# Fitting a nanobody to a GIY-YIG domain protein

A surface that mixes arginines and acidic side chains with exposed nonpolar groups poses a chemical problem: a binder must cover the nonpolar parts without leaving charges stripped of water and unpaired. Here that surface spans helices, loops and a strand of a GIY-YIG domain-containing protein from unclassified Candidatus Aminicenantes.

Target sequence: MKRISRPTNWVLVVELDDVVRRRDSAKPNLYVGLTIEAPVVRYERLKMGYGPAWLRGHLVRLRDDLVSGPFLSQEEARRELRMAIRCLRNEGYTINRDTRVWTVYVIELDPKGSKDPGKGYVYVGETSKAPEERFKEHIKGKRNKRGRLYSRSVRKHGRSLRLDLAPDIKYFDAASSKAAEKRWARKMRDEGYKVVGGH

Starting nanobody: QVQLQESGGGLVQAGGSLRLSCAASGSISLFFSVGWYRQAPGKQRELVAVIADGIPVYADSVKGRFTISRDNAKNTVYLQMDSLRPEDTAVYYCNAKDDLREIYDYWGQGTQVTVSS

This is the structural model for those sequences.
């Protein structure tokens, strides 16, 4: 019998200061989101600034009385998030949510683009868009706000999106997805791939 | 599969120190979280300290007294426990969490720490 085969997912609830005007003066502002970390660990990392930038300076306390989970399905956790938001709003709370989702993706590159492609030549990245959309942006040479390509290697040598080589997990903040991107790139290098990206 | 083995537990007088070690059979730099939880008799398992995405996180009850560290070359996580109190008496478990493999949660067998007054 498998004991735990997937990351646990939690509906995290954190009390905020008056960053926005309260709907009901007797009810504080709340941040409600998802996390794969234990809620207490996630809250401490948020206090250290490892989360959405707009939360910095506004965290009052973890509402462990309102936290729910763990959930073994990310789909179930997302449903429970929506239910929690609805219920808390009906009770008069002002809800501040971050519903963005990030994934780690892998693009196969033409091995002729590397002197030593190893087991395979790949690019590892992360995105809050559909990976297919981000891949098309790479191929079309879309530039970021600083005028830079997302990857010169993918622009020149990108062949295909490899869903089979990417982790099947969603992240709920950019810092977590960027950290996972680095770990996945490291894992692929350890397996013998030539890897571009992963910051 | 990754295996975790704790060592360094024992009996110590209040005010004393212990250093726990957790040896992993695989690369600990690939886990998004590695660290320590503890469970006293009749209580739920609770956070002590973890390194999450490279950032040390401590339970309030141990801040300033305990220090978590790791040696990636040795695949070992350490917990330096100073100024020990009788309330620190528990079984200490090494834990690693892997969001990128088939098994998310790895636990050691635990090591007993007993702090006498």
């Amino acid at each position: 019998m498998k004991r735990i085969s997937r990351p646990t997912n939690w509906v995290l609830v954190v009390e905020l200061d008056d960053v926005v005007r309260r709907r009901d003066s007797a009810k504080p502002n709340l941040y409600v989101g998802l996390t794969i970390e234990a809620p207490v660990v996630r809250y401490e990392r948020l206090k250290m600034g490892y989360g959405p930038a707009w939360l910095r300076g506004h965290l009052v306390r973890l509402r462990d009385d309102l936290v729910s989970g763990p959930f073994l399905s990310q789909e179930e956790a997302r449903r429970e998030l929506r239910m929690a938001i609805r219920c808390l709003r009906n009770e008069g709370y002002t809800i501040n949510r971050d519903t963005r989702v990030w994934t780690v993706y892998v693009i196969e590159l033409d091995p002729k683009g590397s002197k030593d492609p190893g087991k395979g030549y790949v690019y590892v990245g992360e995105t809050s868009k559909a990976p297919e959309e981000r891949f098309k942006e790479h191929i079309k040479g879309k530039r970021n706000k600083r005028g830079r390509l997302y990857s010169r290697s993918v622009r020149k040598h990108g062949r295909s999106l490899r869903l089979d080589l990417a982790p099947d997990i969603k992240y709920f903040d950019a810092a977590s997805s960027k950290a996972a991107e680095k770990r996945w790139a490291r894992k692929m290098r350890d397996e013998g791939y030539k890897v571009v990206g992963g910051h | 599969q990754v295996q975790l083995q704790e060592s360094g537990g024992g009996l110590v007088q209040a005010g004393g120190s212990l250093r726990l070690s957790c040896a992993a059979s695989g690369s600990i730099s690939l886990f998004f979280s590695v660290g320590w939880y503890r469970q006293a008799p009749g209580k739920q398992r609770e956070l002590v300290a973890v390194i999450a995405d490279g950032i040390p996180v401590y339970a309030d009850s141990v801040k300033g007294r305990f220090t978590i560290s790791r040696d990636n070359a040795k695949n070992t996580v350490y917990l330096q426990m100073d100024s020990l109190r009788p309330e620190d008496t528990a079984v200490y478990y090494c834990n690693a969490k892997d969001d990128l493999r088939e098994i998310y949660d790895y636990w050691g067998q635990g090591t007993q720490v007993t702090v006498s007054s």

All structures and binding effects below are computed predictions, not experimental measurements. Numbering runs sequentially along each chain and follows no antibody scheme.

Each variant is compared with the reference, the best design so far, beginning with the starting nanobody. Substitutions are always in the binder, whose recognition loops are CDR1, CDR2 and CDR3.

## 1. Positions 55 and 57

With tryptophan in place of Ile55 and histidine in place of Val57, the variant ranks far worse. In CDR2, Ile55 rests on target Met48 and Tyr50, and Val57 on target Val41, Glu44 and Arg45. The variant cannot be placed reliably. Larger rings may crowd this surface, but neither substitution can be blamed alone.

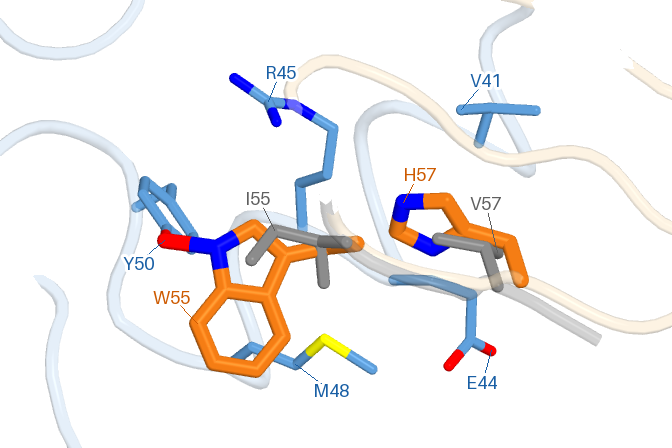
Trp55 and His57 near target Val41, Glu44, Arg45, Met48 and Tyr50, with old side chains gray, new ones orange and target residues blue. Each close-up shows one of several predicted models, with close polar atoms joined by dashes; the text follows the consensus of the predictions, so the two can differ.

## 2. Position 99

Serine in place of Asp99 ranks worse. This CDR3 aspartate lies against target Ile36 and Tyr171, hydrogen-bonds to that tyrosine and forms a salt bridge with target Arg183. Serine hydrogen-bonds to both Tyr171 and Arg183 but is uncharged, and binder Asp53 also loses its bridge to Arg183. New packing nearby apparently cannot replace the charge pairing.

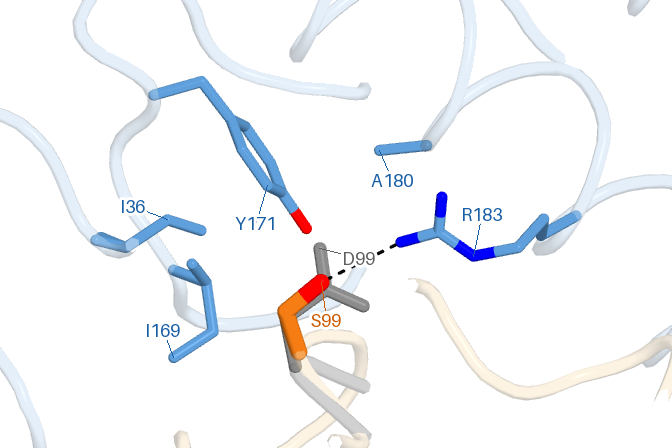
Serine replacing Asp99, near target Ile36, Tyr171 and Arg183.

## 3. Positions 57 and 104

Glutamate in place of Val57, together with threonine in place of Tyr104, ranks far worse. In CDR3, Tyr104 covers target Arg6, Pro7 and Thr8 and hydrogen-bonds to the backbone of target Ile36. No dependable complex emerges for the variant. Glutamate may repel target Glu44, threonine may cover too little strand, or both.

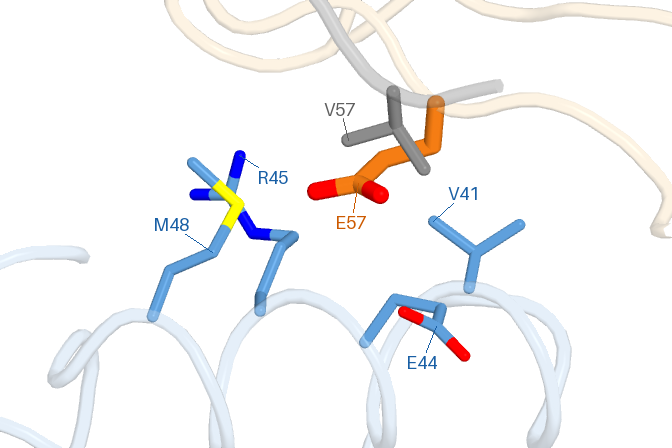
Glutamate replacing Val57, near target Val41, Glu44 and Arg45.

## 4. Position 29

Tyrosine in place of Ser29 ranks better and enters the reference. The CDR1 serine only grazes target Arg183 and Arg186, whereas tyrosine lies against Arg186 and hydrogen-bonds to target Asp190. A ring tipped with a hydroxyl plausibly suits this helix by supplying both reach and polarity. Binder Leu30 also gains a backbone hydrogen bond to target Arg183, while binder Ala52 loses one to target Arg45.

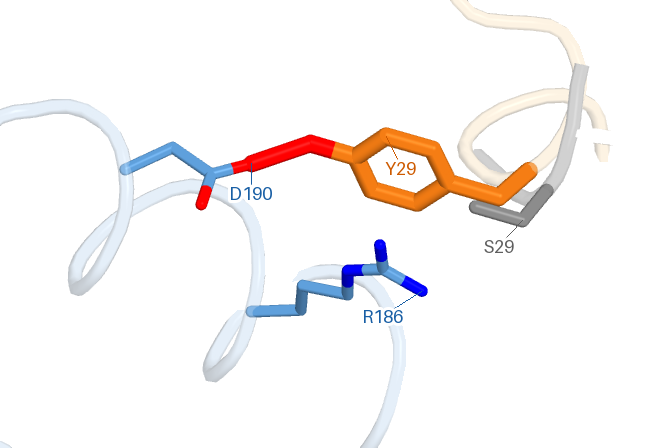
Tyrosine replacing Ser29, near target Arg186 and Asp190.

## 5. Positions 56 and 58

Putting isoleucine in place of Pro56 and arginine in place of Tyr58 makes the design rank far worse. In CDR2, position 56 skims target Met48 either way, and position 58 loses a marginal contact with target Glu44. Binder Leu47 and Val57 lose packing against target Val40 and Arg45, respectively, suggesting an indirect disturbance of how the binder sits.

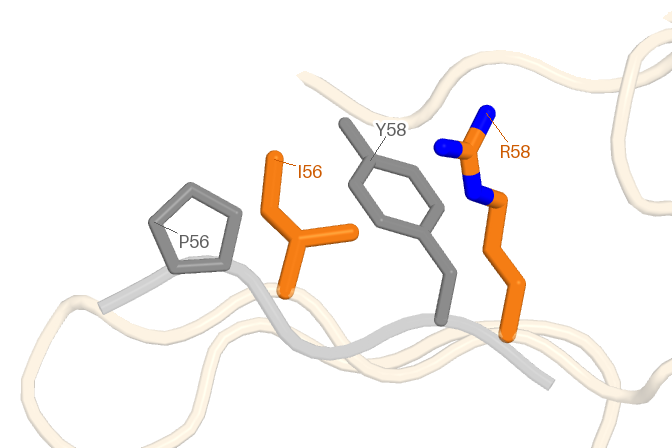
Isoleucine replacing Pro56 and arginine replacing Tyr58, with no target residue near enough to draw.

## 6. Positions 97 and 104

With leucine in place of Lys97 and arginine in place of Tyr104, the variant ranks better, and both substitutions carry forward. Lys97 has no stable target partner, while leucine nestles against target Thr8, Ile36 and Glu37, plausibly burying nonpolar surface beneath CDR3.

Arg104 gives up the tyrosine's hydrogen bonds to the target backbone at Ile4 and Ile36. It bonds instead to the backbone and side chain of target Ser5, still covering Arg6 and Pro7. The binder shifts, losing salt bridges from its Asp53 and Lys63 to target Arg183 and Glu44. This comparison cannot divide the credit between the substitutions.

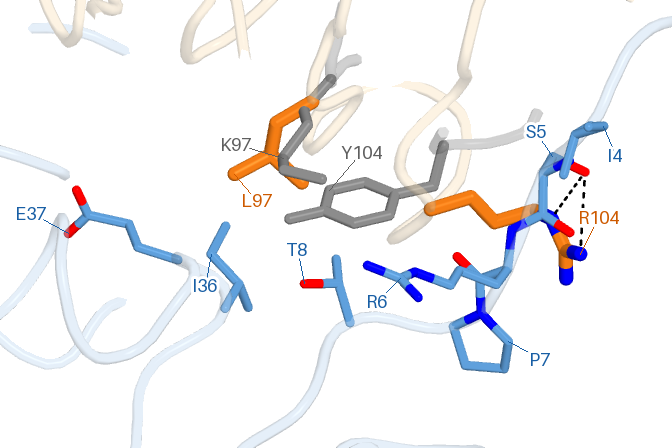
Leucine replacing Lys97 and arginine replacing Tyr104, near target Ile4 through Thr8, Ile36 and Glu37.

## 7. Position 55

Arginine in place of Ile55 ranks better and is kept. After the shift, isoleucine rests only on target Tyr50, but arginine reaches target Met48 as well. No salt bridge appears, so the benefit probably comes from length: arginine offers packing surface as well as charge.

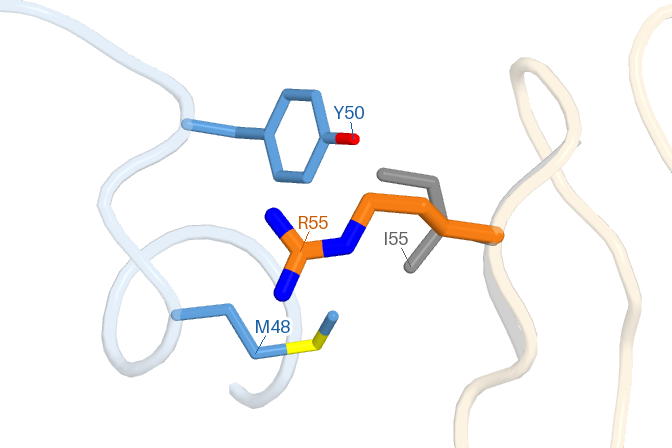
Arginine replacing Ile55, near target Met48 and Tyr50.

## 8. Position 106

Asparagine in place of Tyr106 leaves the ranking about level, so the reference stands. The CDR3 tyrosine leans on target Ser5, while asparagine merely brushes Ile4 and Ser5. The ring's packing appears dispensable.

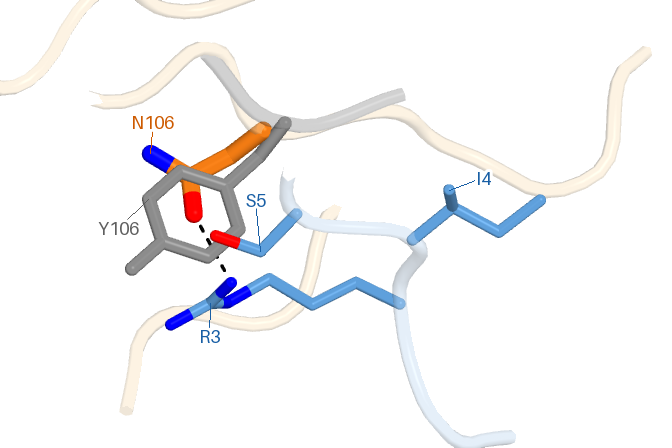
Asparagine replacing Tyr106, near target Arg3, Ile4 and Ser5.

## 9. Position 50

The variant with glycine in place of Val50 ranks worse. Valine gives CDR2 a hydrophobic contact with target Val41. Glycine removes it, and binder Ala52 also parts from target Arg45. An empty space or a looser backbone could account for the cost.

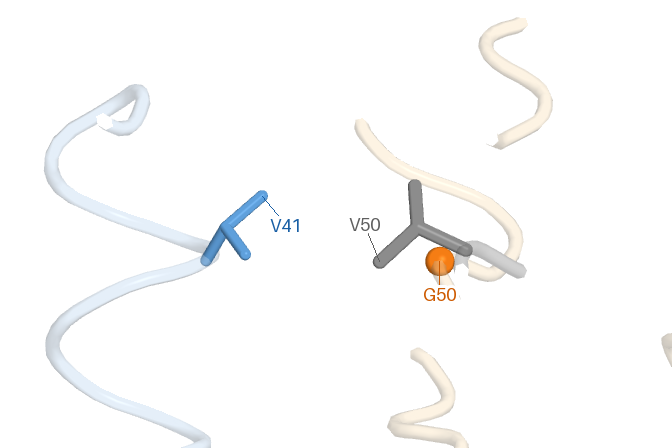
Glycine replacing Val50, near target Val41.

## 10. Position 106

Serine in place of Tyr106 ranks worse. Like asparagine, it trades packing against target Ser5 for faint contact with Ile4 and Ser5. The contacts do not explain why only asparagine is tolerated.

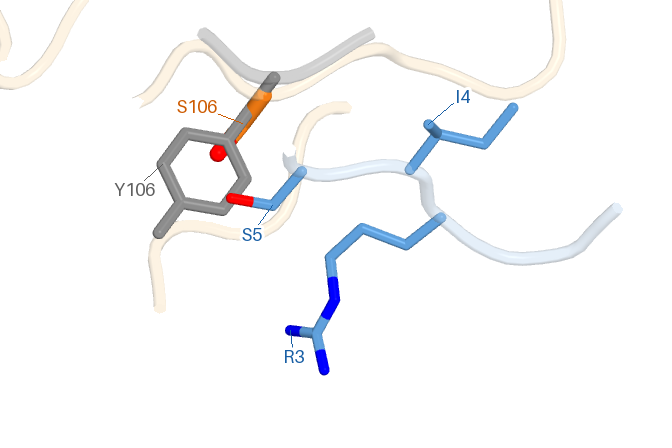
Serine replacing Tyr106, near target Arg3, Ile4 and Ser5.

## 11. Position 97

With threonine in place of Leu97, the design ranks far worse. Leucine's packing against target Thr8, Ile36 and Glu37 dwindles to glancing contact with the first two. Threonine is probably too short and polar here, and a new salt bridge between binder Asp53 and target Arg45 does not rescue it.

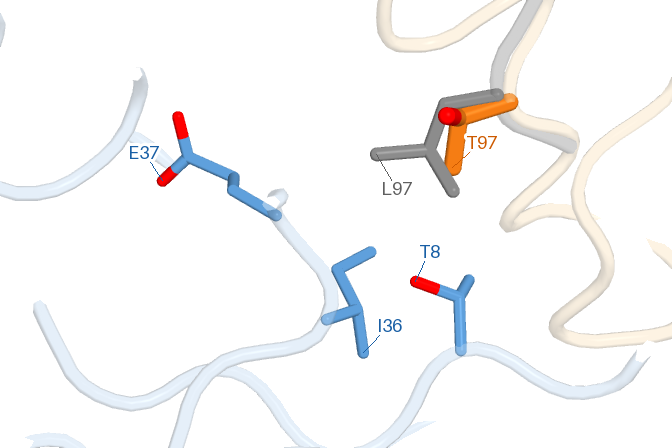
Threonine replacing Leu97, near target Thr8, Ile36 and Glu37.

## 12. Position 100

Alanine in place of Leu100 ranks about the same and is not adopted. The CDR3 leucine sits against target Pro167, Arg183 and Trp184, whereas alanine hardly reaches the target. CDR1 contacts rearrange and may compensate. A well-packed side chain is not necessarily an essential one.

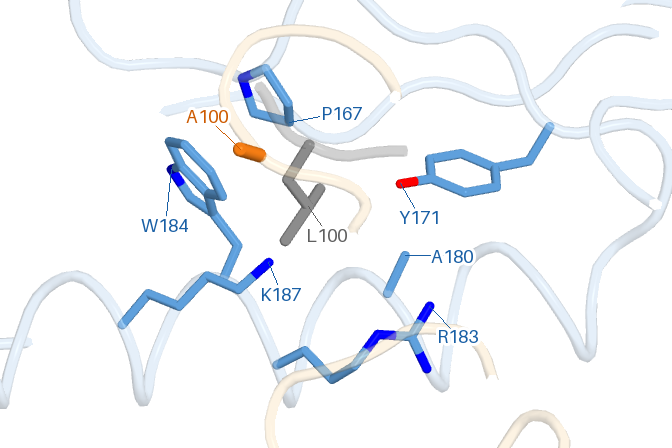
Alanine replacing Leu100, near target Pro167, Arg183 and Trp184.

## 13. Position 100

Proline in place of Leu100 ranks far worse. Leucine's seat at target Pro167, Arg183 and Trp184 gives way to an uncertain placement of the whole binder. Since alanine is tolerated, the likelier cause is proline's restricted backbone or missing amide hydrogen, rather than lost bulk.

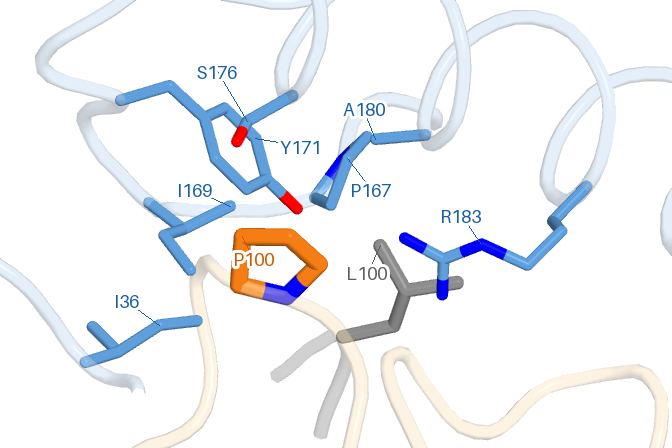
Proline replacing Leu100, overlaid on the earlier design's pose near target Pro167, Tyr171 and Arg183.

## 14. Position 104

A variant carrying proline in place of Arg104 ranks far worse. The hydrogen bonds to target Ser5 vanish, and contact with Arg6 and Pro7 becomes slight. Binder Leu97 and Ile103 also lose packing against target Glu37 and Ile36, respectively, suggesting that proline distorts CDR3.

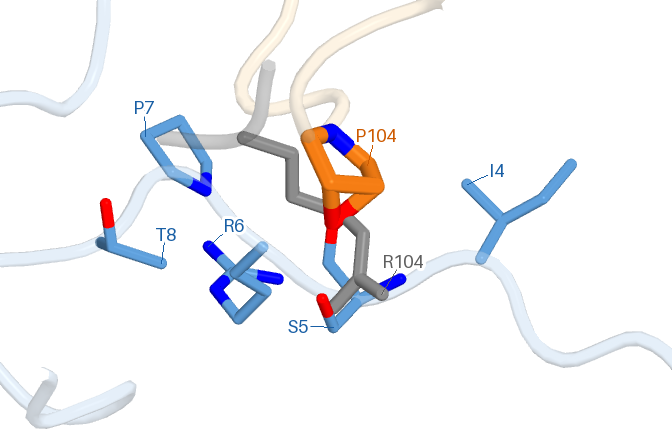
Proline replacing Arg104, near target Ser5, Arg6 and Pro7.

## 15. Position 56

The ranking hardly moves with asparagine in place of Pro56, and proline stays. Both residues only skim target Met48. Proline itself thus seems unnecessary, although this does not reveal which substitution harms variant 5.

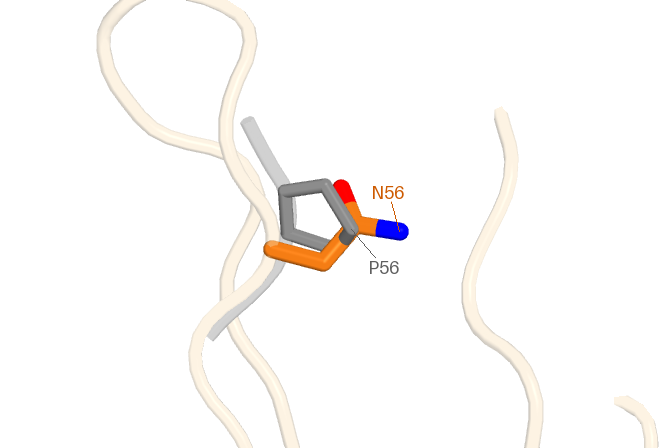
Asparagine replacing Pro56, with no target residue near enough to draw.

## 16. Position 104

Lysine in place of Arg104 ranks about level with the reference, which keeps arginine. Lysine still lies against target Arg6 but lacks the Ser5 hydrogen bonds and Pro7 packing. Those contacts therefore seem optional, supporting a backbone explanation for the proline result.

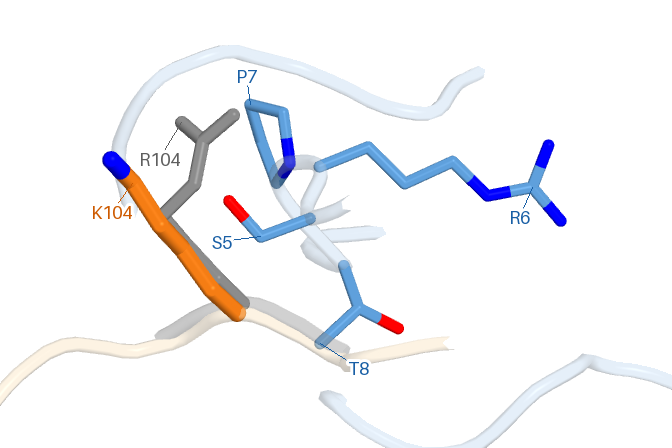
Lysine replacing Arg104, near target Ser5, Arg6 and Pro7.

## 17. Position 30

Isoleucine in place of Leu30 ranks much the same, so leucine remains. Both CDR1 isomers touch target Lys187 and make a backbone hydrogen bond to target Arg183. Isoleucine's extra packing against Arg183 brings no evident benefit.

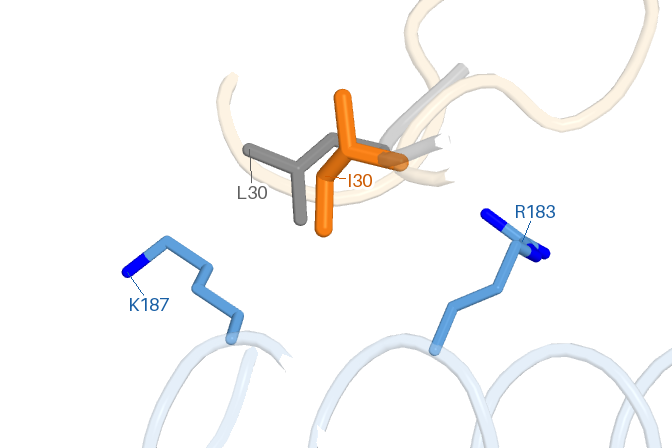
Isoleucine replacing Leu30, near target Arg183 and Lys187.

## 18. Position 97

Valine in place of Leu97 ranks worse. It loses target Glu37 and scarcely reaches Thr8 and Ile36, so nonpolar character without length appears insufficient. Its penalty is milder than that of the similarly shaped threonine, suggesting that polarity adds a further cost.

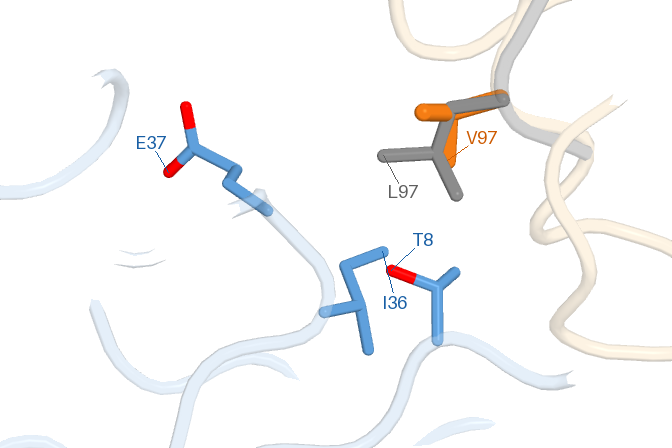
Valine replacing Leu97, near target Thr8, Ile36 and Glu37.

## The resulting design

Variant 7 is the best overall and ranks far better than the start, with a confidently predicted interface. It carries Tyr29, Arg55, Leu97 and Arg104.

Final sequence: QVQLQESGGGLVQAGGSLRLSCAASGSIYLFFSVGWYRQAPGKQRELVAVIADGRPVYADSVKGRFTISRDNAKNTVYLQMDSLRPEDTAVYYCNALDDLREIRDYWGQGTQVTVSS

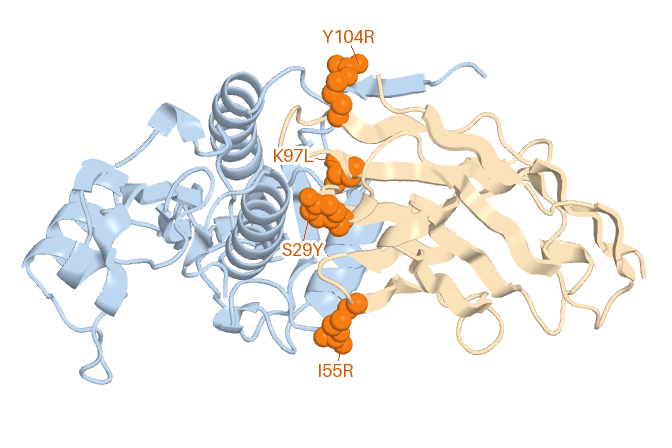
The final complex, with the target pale blue, the binder pale orange and side chains that differ from the start as orange spheres.

## What this target wants

In CDR3, the predictions favor leucine at 97, nonpolar and long enough to reach target Thr8, Ile36 and Glu37, and aspartate at 99 to pair with target Arg183. Arginine or lysine suits 104, within a stretch where binder Ile103, Asp105 and framework Trp107 form backbone hydrogen bonds with the target's N-terminal strand.

Elsewhere they favor tyrosine at 29 against target Arg186 and Asp190, valine at 50 against target Val41, and arginine's reach at 55 across target Met48 and Tyr50. The binder tolerates isoleucine at 30, alanine at 100 and asparagine at 56 or 106.

They disfavor proline at 100 or 104, shorter side chains at 97, glycine at 50 and serine at 99 or 106. The paired substitutions tried at 55 and 57, 57 and 104, and 56 and 58 are also disfavored, though their individual effects remain unresolved.